# Tuning an antibody Fv against a DUF3303 domain-containing protein

The target is a DUF3303 domain-containing protein: MLFMIIERFRSGDAAPVYARFRSQGRLAPEGLKYISSWVSEDMSHCYQLMEADKTELLDEWMSNWKDLVDFEVVPVVTSAEASARAGKEEEKQCPQGSATE

The starting Fv, with VH and VL each numbered sequentially: VH: EVQLVESGGGLVQPGGSLRLSCAASGFDLNDYPLNWVRQAPGKGLEWVGEIPNMGIFWTTHYAESVKGRFTISRDDSKNSLYLQMNSLKTEDTAVYYCARTGGRNKKKKKTGPAYEPWGQGTTVTVSS VL: DIVMTQTPLSLSVTPGQPASISCKSSQSLEDKNGDPSFNWVLQKPGQSPQRLIYETSKRDSGVPDRFSGSGSGTDFTLKISRVEAEDVGVYYCMQRLGLLTFGQGTKLEIK

Backbone model:
Amino acid sequence: MLFMIIERFRSGDAAPVYARFRSQGRLAPEGLKYISSWVSEDMSHCYQLMEADKTELLDEWMSNWKDLVDFEVVPVVTSAEASARAGKEEEKQCPQGSATE
Amino acid sequence: EVQLVESGGGLVQPGGSLRLSCAASGFDLNDYPLNWVRQAPGKGLEWVGEIPNMGIFWTTHYAESVKGRFTISRDDSKNSLYLQMNSLKTEDTAVYYCARTGGRNKKKKKTGPAYEPWGQGTTVTVSS
Amino acid sequence: DIVMTQTPLSLSVTPGQPASISCKSSQSLEDKNGDPSFNWVLQKPGQSPQRLIYETSKRDSGVPDRFSGSGSGTDFTLKISRVEAEDVGVYYCMQRLGLLTFGQGTKLEIK
């Protein structure tokens, strides 16, 4: 399962987060995989893509950082998966209601 | 087990190029800070560069003595770190180590710190 | 960059006698958000460097209790209460608060 983690740095600055990473690493439990991240131009937020089989792994990881970061967890799918889901919904609804019939 | 293994060293002429590899096993290199460190014959340890492993800073940091000539990169699919060395000089002659020089699992604070392994090193000789 | 200065750069010690190595950083190494950012590393002859002391004073696994680390801020000390022949090598202090830097090394020899 994929999750977009929206992180707001409590200091308004990422520096304390990097200091902890440099000294302790990511502090992620086994089974929680970092994929990629992006930081807002003003350095106030991080948008981090992670993969896990259970949300409990996310909770465990976030407990190591919640003194520095406010979190929002958003379950996500790839654009390809989203397209496939939308196509299946169209197939179910199409085309029982022809105007000629 | 946690390991780092350097390879790719050898003899090269001044002005030449060489690519070193550091294969990590037993951990995800994206979860820990990693560095290249070198030691010239009979000399002390000299930091070469750091790759930022959080993904939000893609800028690799380099020692002034190698900036513009050396490039650190990684390949996540092989869990490996690389050092591309160009425009080599005789003063680049050294044993090159990759090292995990920080990183600690908070869940293991009772059992002590995360292991900070150094590889065995790979030798680069720059000579005419 | 944080400059690390070791003294002395060379030690000759009679077996069984104490030894002391000092390391001074150009700025404070205190980090309220993480563990202490100061280590001692030993490189025995013909070997790669190995961590000896981490977090200023904690001995790594297998390190004898005759080794002790202390210090805070900018001033750090490694002490060996009774030097043995196996302690020969070069001792480096290092910091990882900023970009990684090392002291110049202290070569320990047996007299």

Every structure and binding outcome here is a computational prediction, and none comes from an experiment.

## 1. VH G103 and R104, VL N33

Problem: What follows from G to Y at position 103 and R to W at position 104 of VH, plus N to R at position 33 of VL?

Solution: The variant is predicted to bind much more weakly than the starting design, which remains the current lead. In the lead, these two CDR-H3 residues form backbone hydrogen bonds with target S23 and Q24. Bulky rings might disturb that pairing, but the variant cannot be placed reliably.

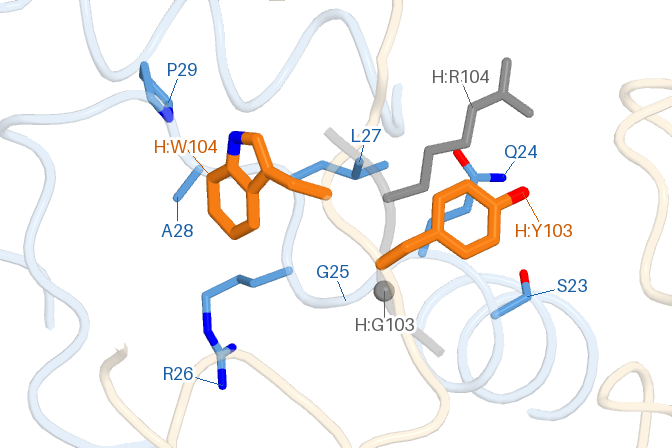
VH G to Y at position 103 and R to W at position 104 near target S23 to P29, with old side chains gray, new ones orange and target residues blue. Each close-up shows one of several predicted models, with close polar atoms joined by dashes; the text counts only contacts that most of the models share.

## 2. VH P33, M54 and R104

Problem: How does VH take P to L at position 33, M to F at position 54 and R to G at position 104?

Solution: Predicted binding is weaker. All three original side chains rest against the target: P33 on F21 and R22, M54 on Y18 and F21, and R104 on Q24. The new arrangement is uncertain, and no single substitution can be blamed.

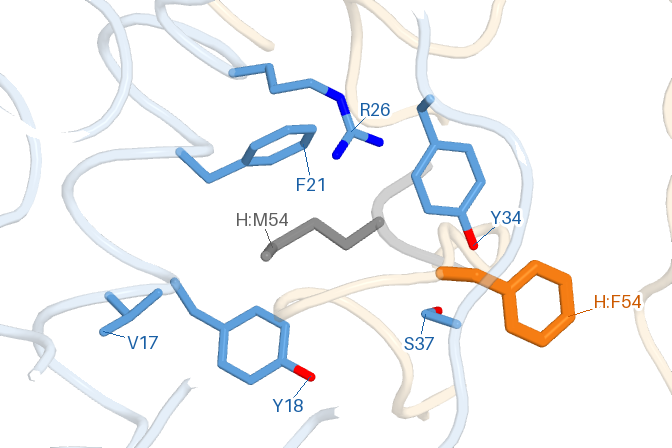
VH M to F at position 54, with target Y18, F21 and Y34.

## 3. VH M54 and G103, VL N33

Problem: What about M to I at position 54 and G to Q at position 103 of VH, with N to A at position 33 of VL?

Solution: This combination is predicted to bind much more weakly. Branched isoleucine may fit target Y18 and F21 differently from flexible methionine, and glutamine may restrict the backbone beside target S23. Without a trustworthy structure, both ideas remain guesses.

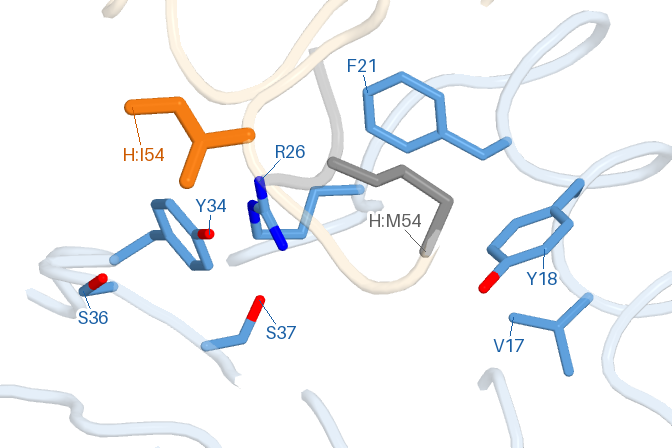
VH M to I at position 54, overlaid near target Y18, F21 and Y34.

## 4. VH G55

Problem: What does G to K at position 55 of VH do alone?

Solution: Modelled binding weakens sharply. This CDR-H2 glycine only grazes target S37, and the variant finds no convincing placement. A long, charged side chain may be hard to accommodate here, or the loop may depend on glycine's flexibility.

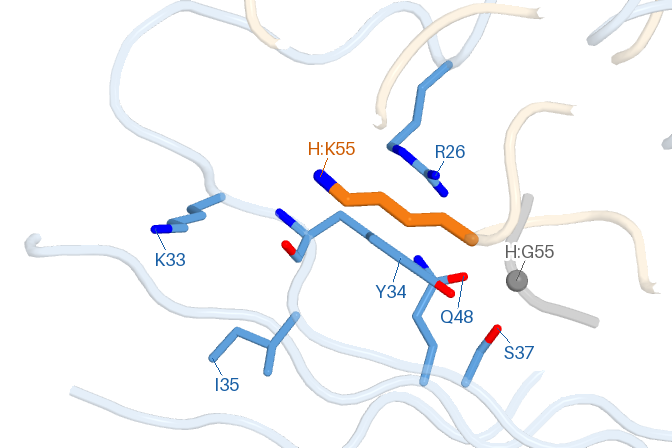
VH G to K at position 55, overlaid near target Y34, S37 and Q48.

## 5. VH G103

Problem: How does G to R at position 103 of VH fare?

Solution: The Fv is predicted to bind more weakly. Its geometry is unresolved, but the original glycine pairs with the backbone of target S23. All three variants replacing it have lost ground, suggesting that this pairing favors a shape glycine adopts easily.

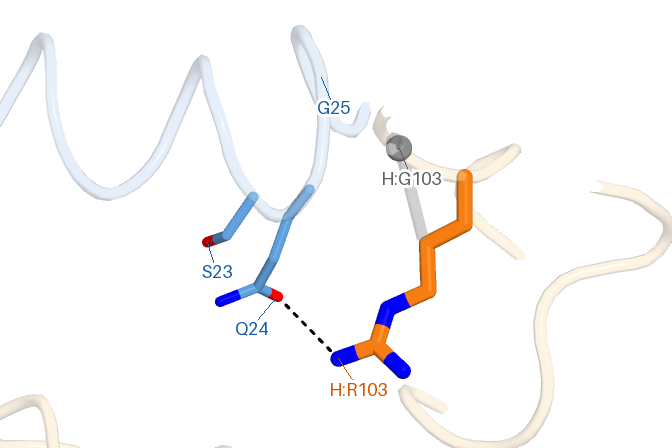
VH G to R at position 103, beside target S23, Q24 and G25.

## 6. VL K32

Problem: What happens with K to I at position 32 of VL?

Solution: This variant is predicted to bind more tightly and becomes the current lead. The CDR-L1 lysine has no lasting partner, whereas isoleucine settles against target A15 and P16. Covering that small nonpolar patch plausibly explains the gain. VL R96 also picks up a hydrogen bond to the backbone of target R22.

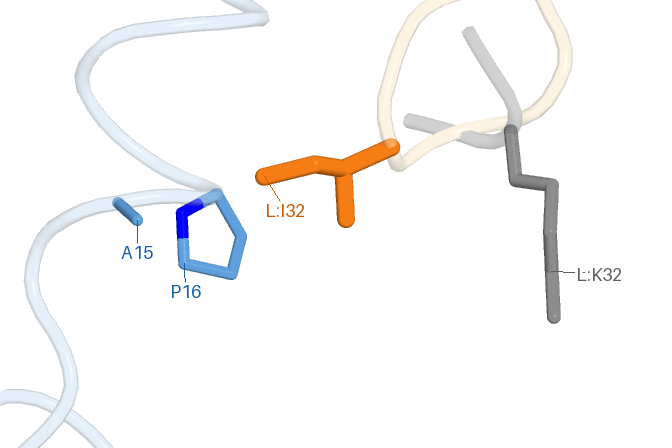
VL K to I at position 32, overlaid beside target A15 and P16.

## 7. VL I32, L97 and L99

Problem: How does VL take I to W at position 32, L to Y at position 97 and L to W at position 99?

Solution: Binding is predicted to be much weaker. In the current lead, VL I32 covers target A15 and P16, while VL L97 makes a backbone hydrogen bond to target R22. Three large aromatics may crowd these contacts, though no dependable structure confirms it.

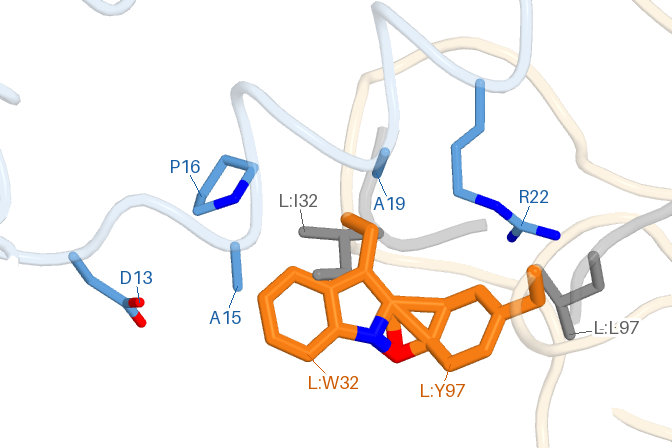
VL I to W at position 32 and L to Y at position 97, with target A15, P16 and R22.

## 8. VH D28, D31 and Y32

Problem: What comes of D to N at positions 28 and 31 of VH, together with Y to R at position 32?

Solution: The variant is predicted to bind much more weakly. It gives up the charge behind VH D31's salt bridge to target R26 and the ring that lies on target G25. Its placement is unclear, but a more positive CDR-H1 probably suits that arginine poorly.

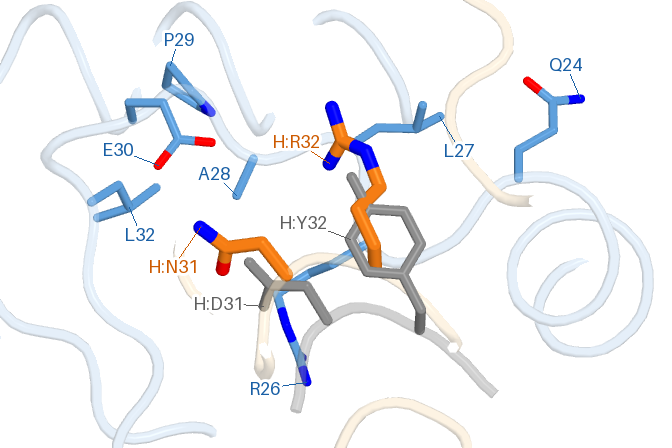
VH D to N at position 31 and Y to R at position 32, near target Q24, R26 and L27.

## 9. VH D31 and G55, VL I32

Problem: What if D to N at position 31 and G to H at position 55 of VH accompany I to Y at position 32 of VL?

Solution: Weaker binding is predicted. VH N31 keeps the backbone pairing with target R26, but a hydrogen bond replaces the salt bridge. VH H55 reaches target Y18 and V39, and VL Y32 still covers A15 and P16. Meanwhile, VH N30 and F57 lose their packing against target Y34 and M43, respectively. The losses apparently outweigh the additions.

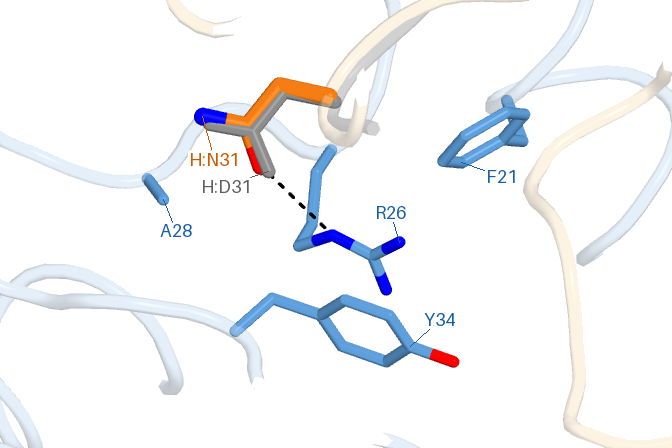
VH D to N at position 31, with target F21, R26 and Y34.

## 10. VL L97

Problem: What is the effect of L to W at position 97 of VL?

Solution: Predicted binding falls steeply. The backbone hydrogen bond from this CDR-L3 position to target R22 disappears, and tryptophan hardly reaches that residue. Its bulk may displace the loop. A new backbone bond between VH G103 and target Q24 evidently does not compensate.

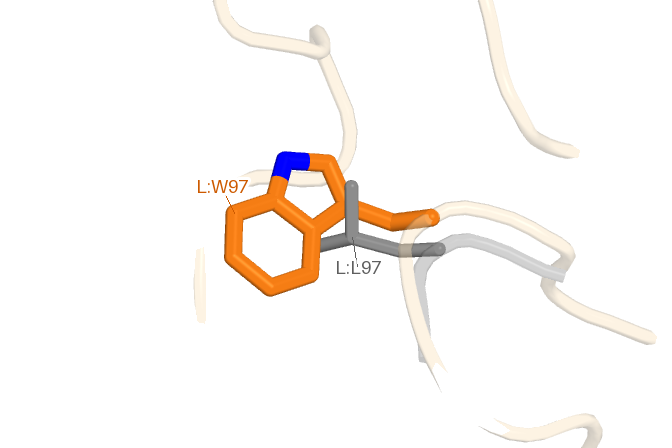
VL L to W at position 97, with no target residue near enough to draw.

## 11. VH E50

Problem: Where does E to K at position 50 of VH leave the design?

Solution: It is predicted to bind much more weakly. The glutamate forms a salt bridge with target R22, so lysine would put two positive charges together. Repulsion is a likely explanation, although the variant's own contacts cannot be established.

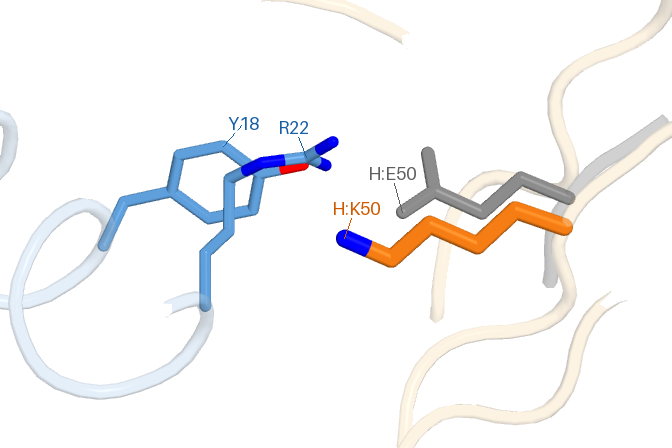
VH E to K at position 50, overlaid near target Y18 and R22.

## 12. VH T101

Problem: What does T to H at position 101 of VH do?

Solution: Predicted binding is essentially unchanged, and the current lead stays. Both residues merely brush target R22. VH G103 switches its backbone partner from target S23 to Q24, and VL L97 loses its bond to R22. Losing that bond is therefore unlikely to explain variant 10 by itself.

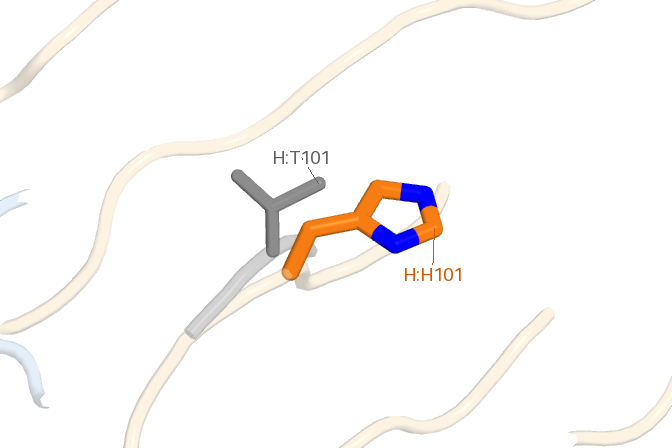
VH T to H at position 101, with no target residue within drawing range.

## 13. VH D31, P52 and G102

Problem: How does VH respond to D to Y at position 31, P to M at position 52 and G to N at position 102?

Solution: Much weaker binding is expected, with no reliable model of the complex. Tyrosine cannot reproduce the salt bridge to target R26. The proline and glycine make only glancing contact, but may help shape their loops.

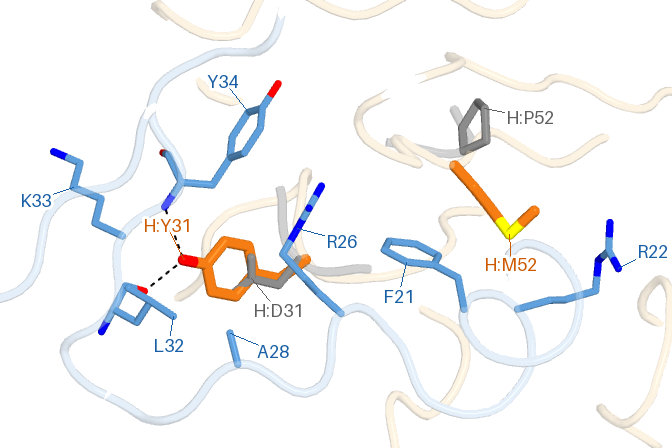
VH D to Y at position 31 and P to M at position 52, near target F21, R22 and R26.

## 14. VH M54 and W58, VL G98

Problem: What results from M to A at position 54 and W to N at position 58 of VH, plus G to T at position 98 of VL?

Solution: This variant is predicted to bind much more weakly. The Fv shifts, and VH A54 meets target Y34 and R26 instead of Y18 and F21. VH N58 loses tryptophan's contact with Y18, although VH F57 gains one, and VH P33 leaves F21. VL T98 preserves a backbone bond to target R22. Poorer coverage of the target's aromatics may be the cost.

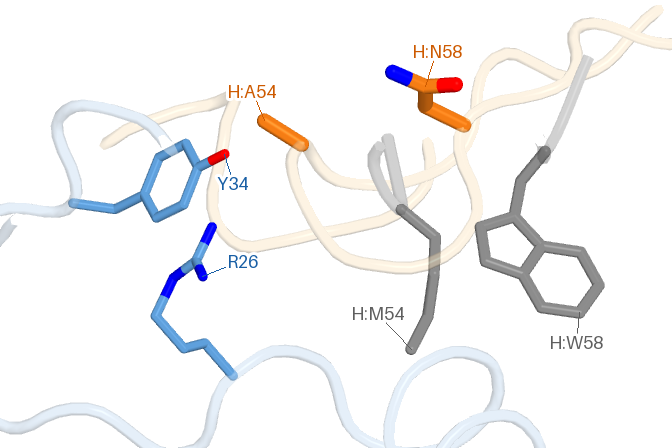
VH M to A at position 54 and W to N at position 58, overlaid with target R26 and Y34.

## 15. VH M54 and K110, VL N33

Problem: What results from M to A at position 54 and K to R at position 110 of VH, plus N to D at position 33 of VL?

Solution: The variant is predicted to bind more tightly and becomes the current lead. Where VL N33 only skims the surface, D33 forms a salt bridge with target R20 and a hydrogen bond with Q24, despite the nearby negative charge of target D67.

The Fv shifts here too. VH A54 lies against target Y34, VH I56 gains target F9 and V69, and VH F57 trades target M43 for V17, while some contact with target R26 is lost. Neither residue at VH position 110 steadily touches the target. The new charge pair and repacked CDR-H2 may both help, but no substitution is isolated, and the same alanine appears in variant 14.

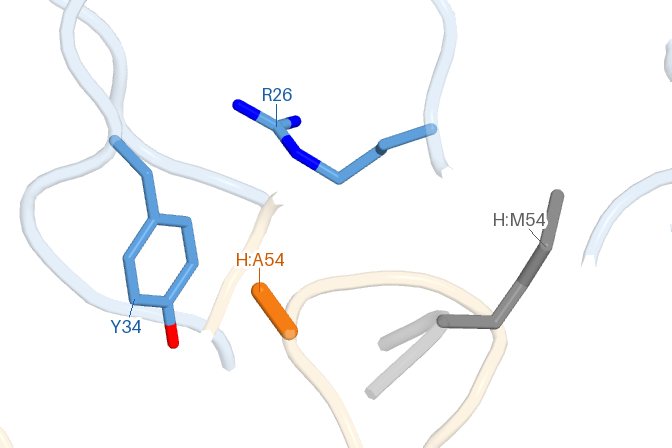
VH M to A at position 54, overlaid with target R26 and Y34.

## What this target wants

The best design overall is variant 15: VH: EVQLVESGGGLVQPGGSLRLSCAASGFDLNDYPLNWVRQAPGKGLEWVGEIPNAGIFWTTHYAESVKGRFTISRDDSKNSLYLQMNSLKTEDTAVYYCARTGGRNKKKKRTGPAYEPWGQGTTVTVSS VL: DIVMTQTPLSLSVTPGQPASISCKSSQSLEDIDGDPSFNWVLQKPGQSPQRLIYETSKRDSGVPDRFSGSGSGTDFTLKISRVEAEDVGVYYCMQRLGLLTFGQGTKLEIK

It carries VH A54 and R110 with VL I32 and D33, and is predicted to bind much more tightly than the starting design. Confidence in its modelled interface is moderate.

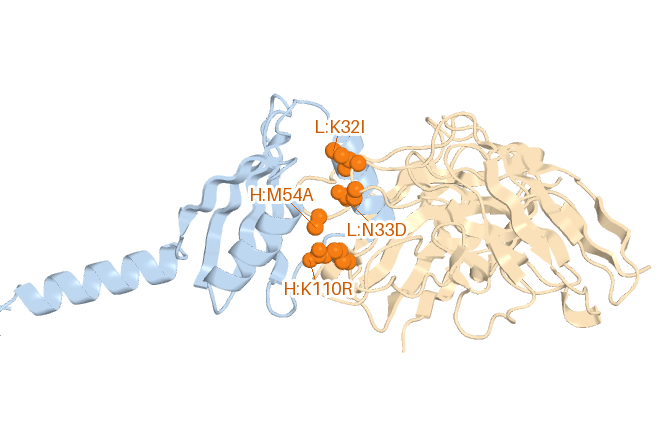
The final complex, with the target pale blue, the binder pale orange and side chains that differ from the start as orange spheres.

The predictions favor acidic side chains facing the target's arginines: VH D31 for R26, VH E50 for R22 and VL D33 for R20. They also favor nonpolar and aromatic packing. VH P33 meets target F21, VH I56 reaches F9, C46 and V69, VH F57 covers V17, Y18, F21 and W65, and VH W58 lies on V39 and M43. Isoleucine at VL position 32 improves predicted binding alone, though it is not among the main contacts after the final shift.

Backbone hydrogen bonds complete the interface, joining VH G55 to target S37 and Q48, VH G103 and R104 to S23 and Q24, and VL L97 to R22. The predictions favor keeping both glycines, and disfavor neutralizing or reversing the acidic anchors or adding large aromatics to CDR-L3. Alanine at VH position 54 appears in both a gain and a loss, so it is best judged alongside the substitutions that accompany it.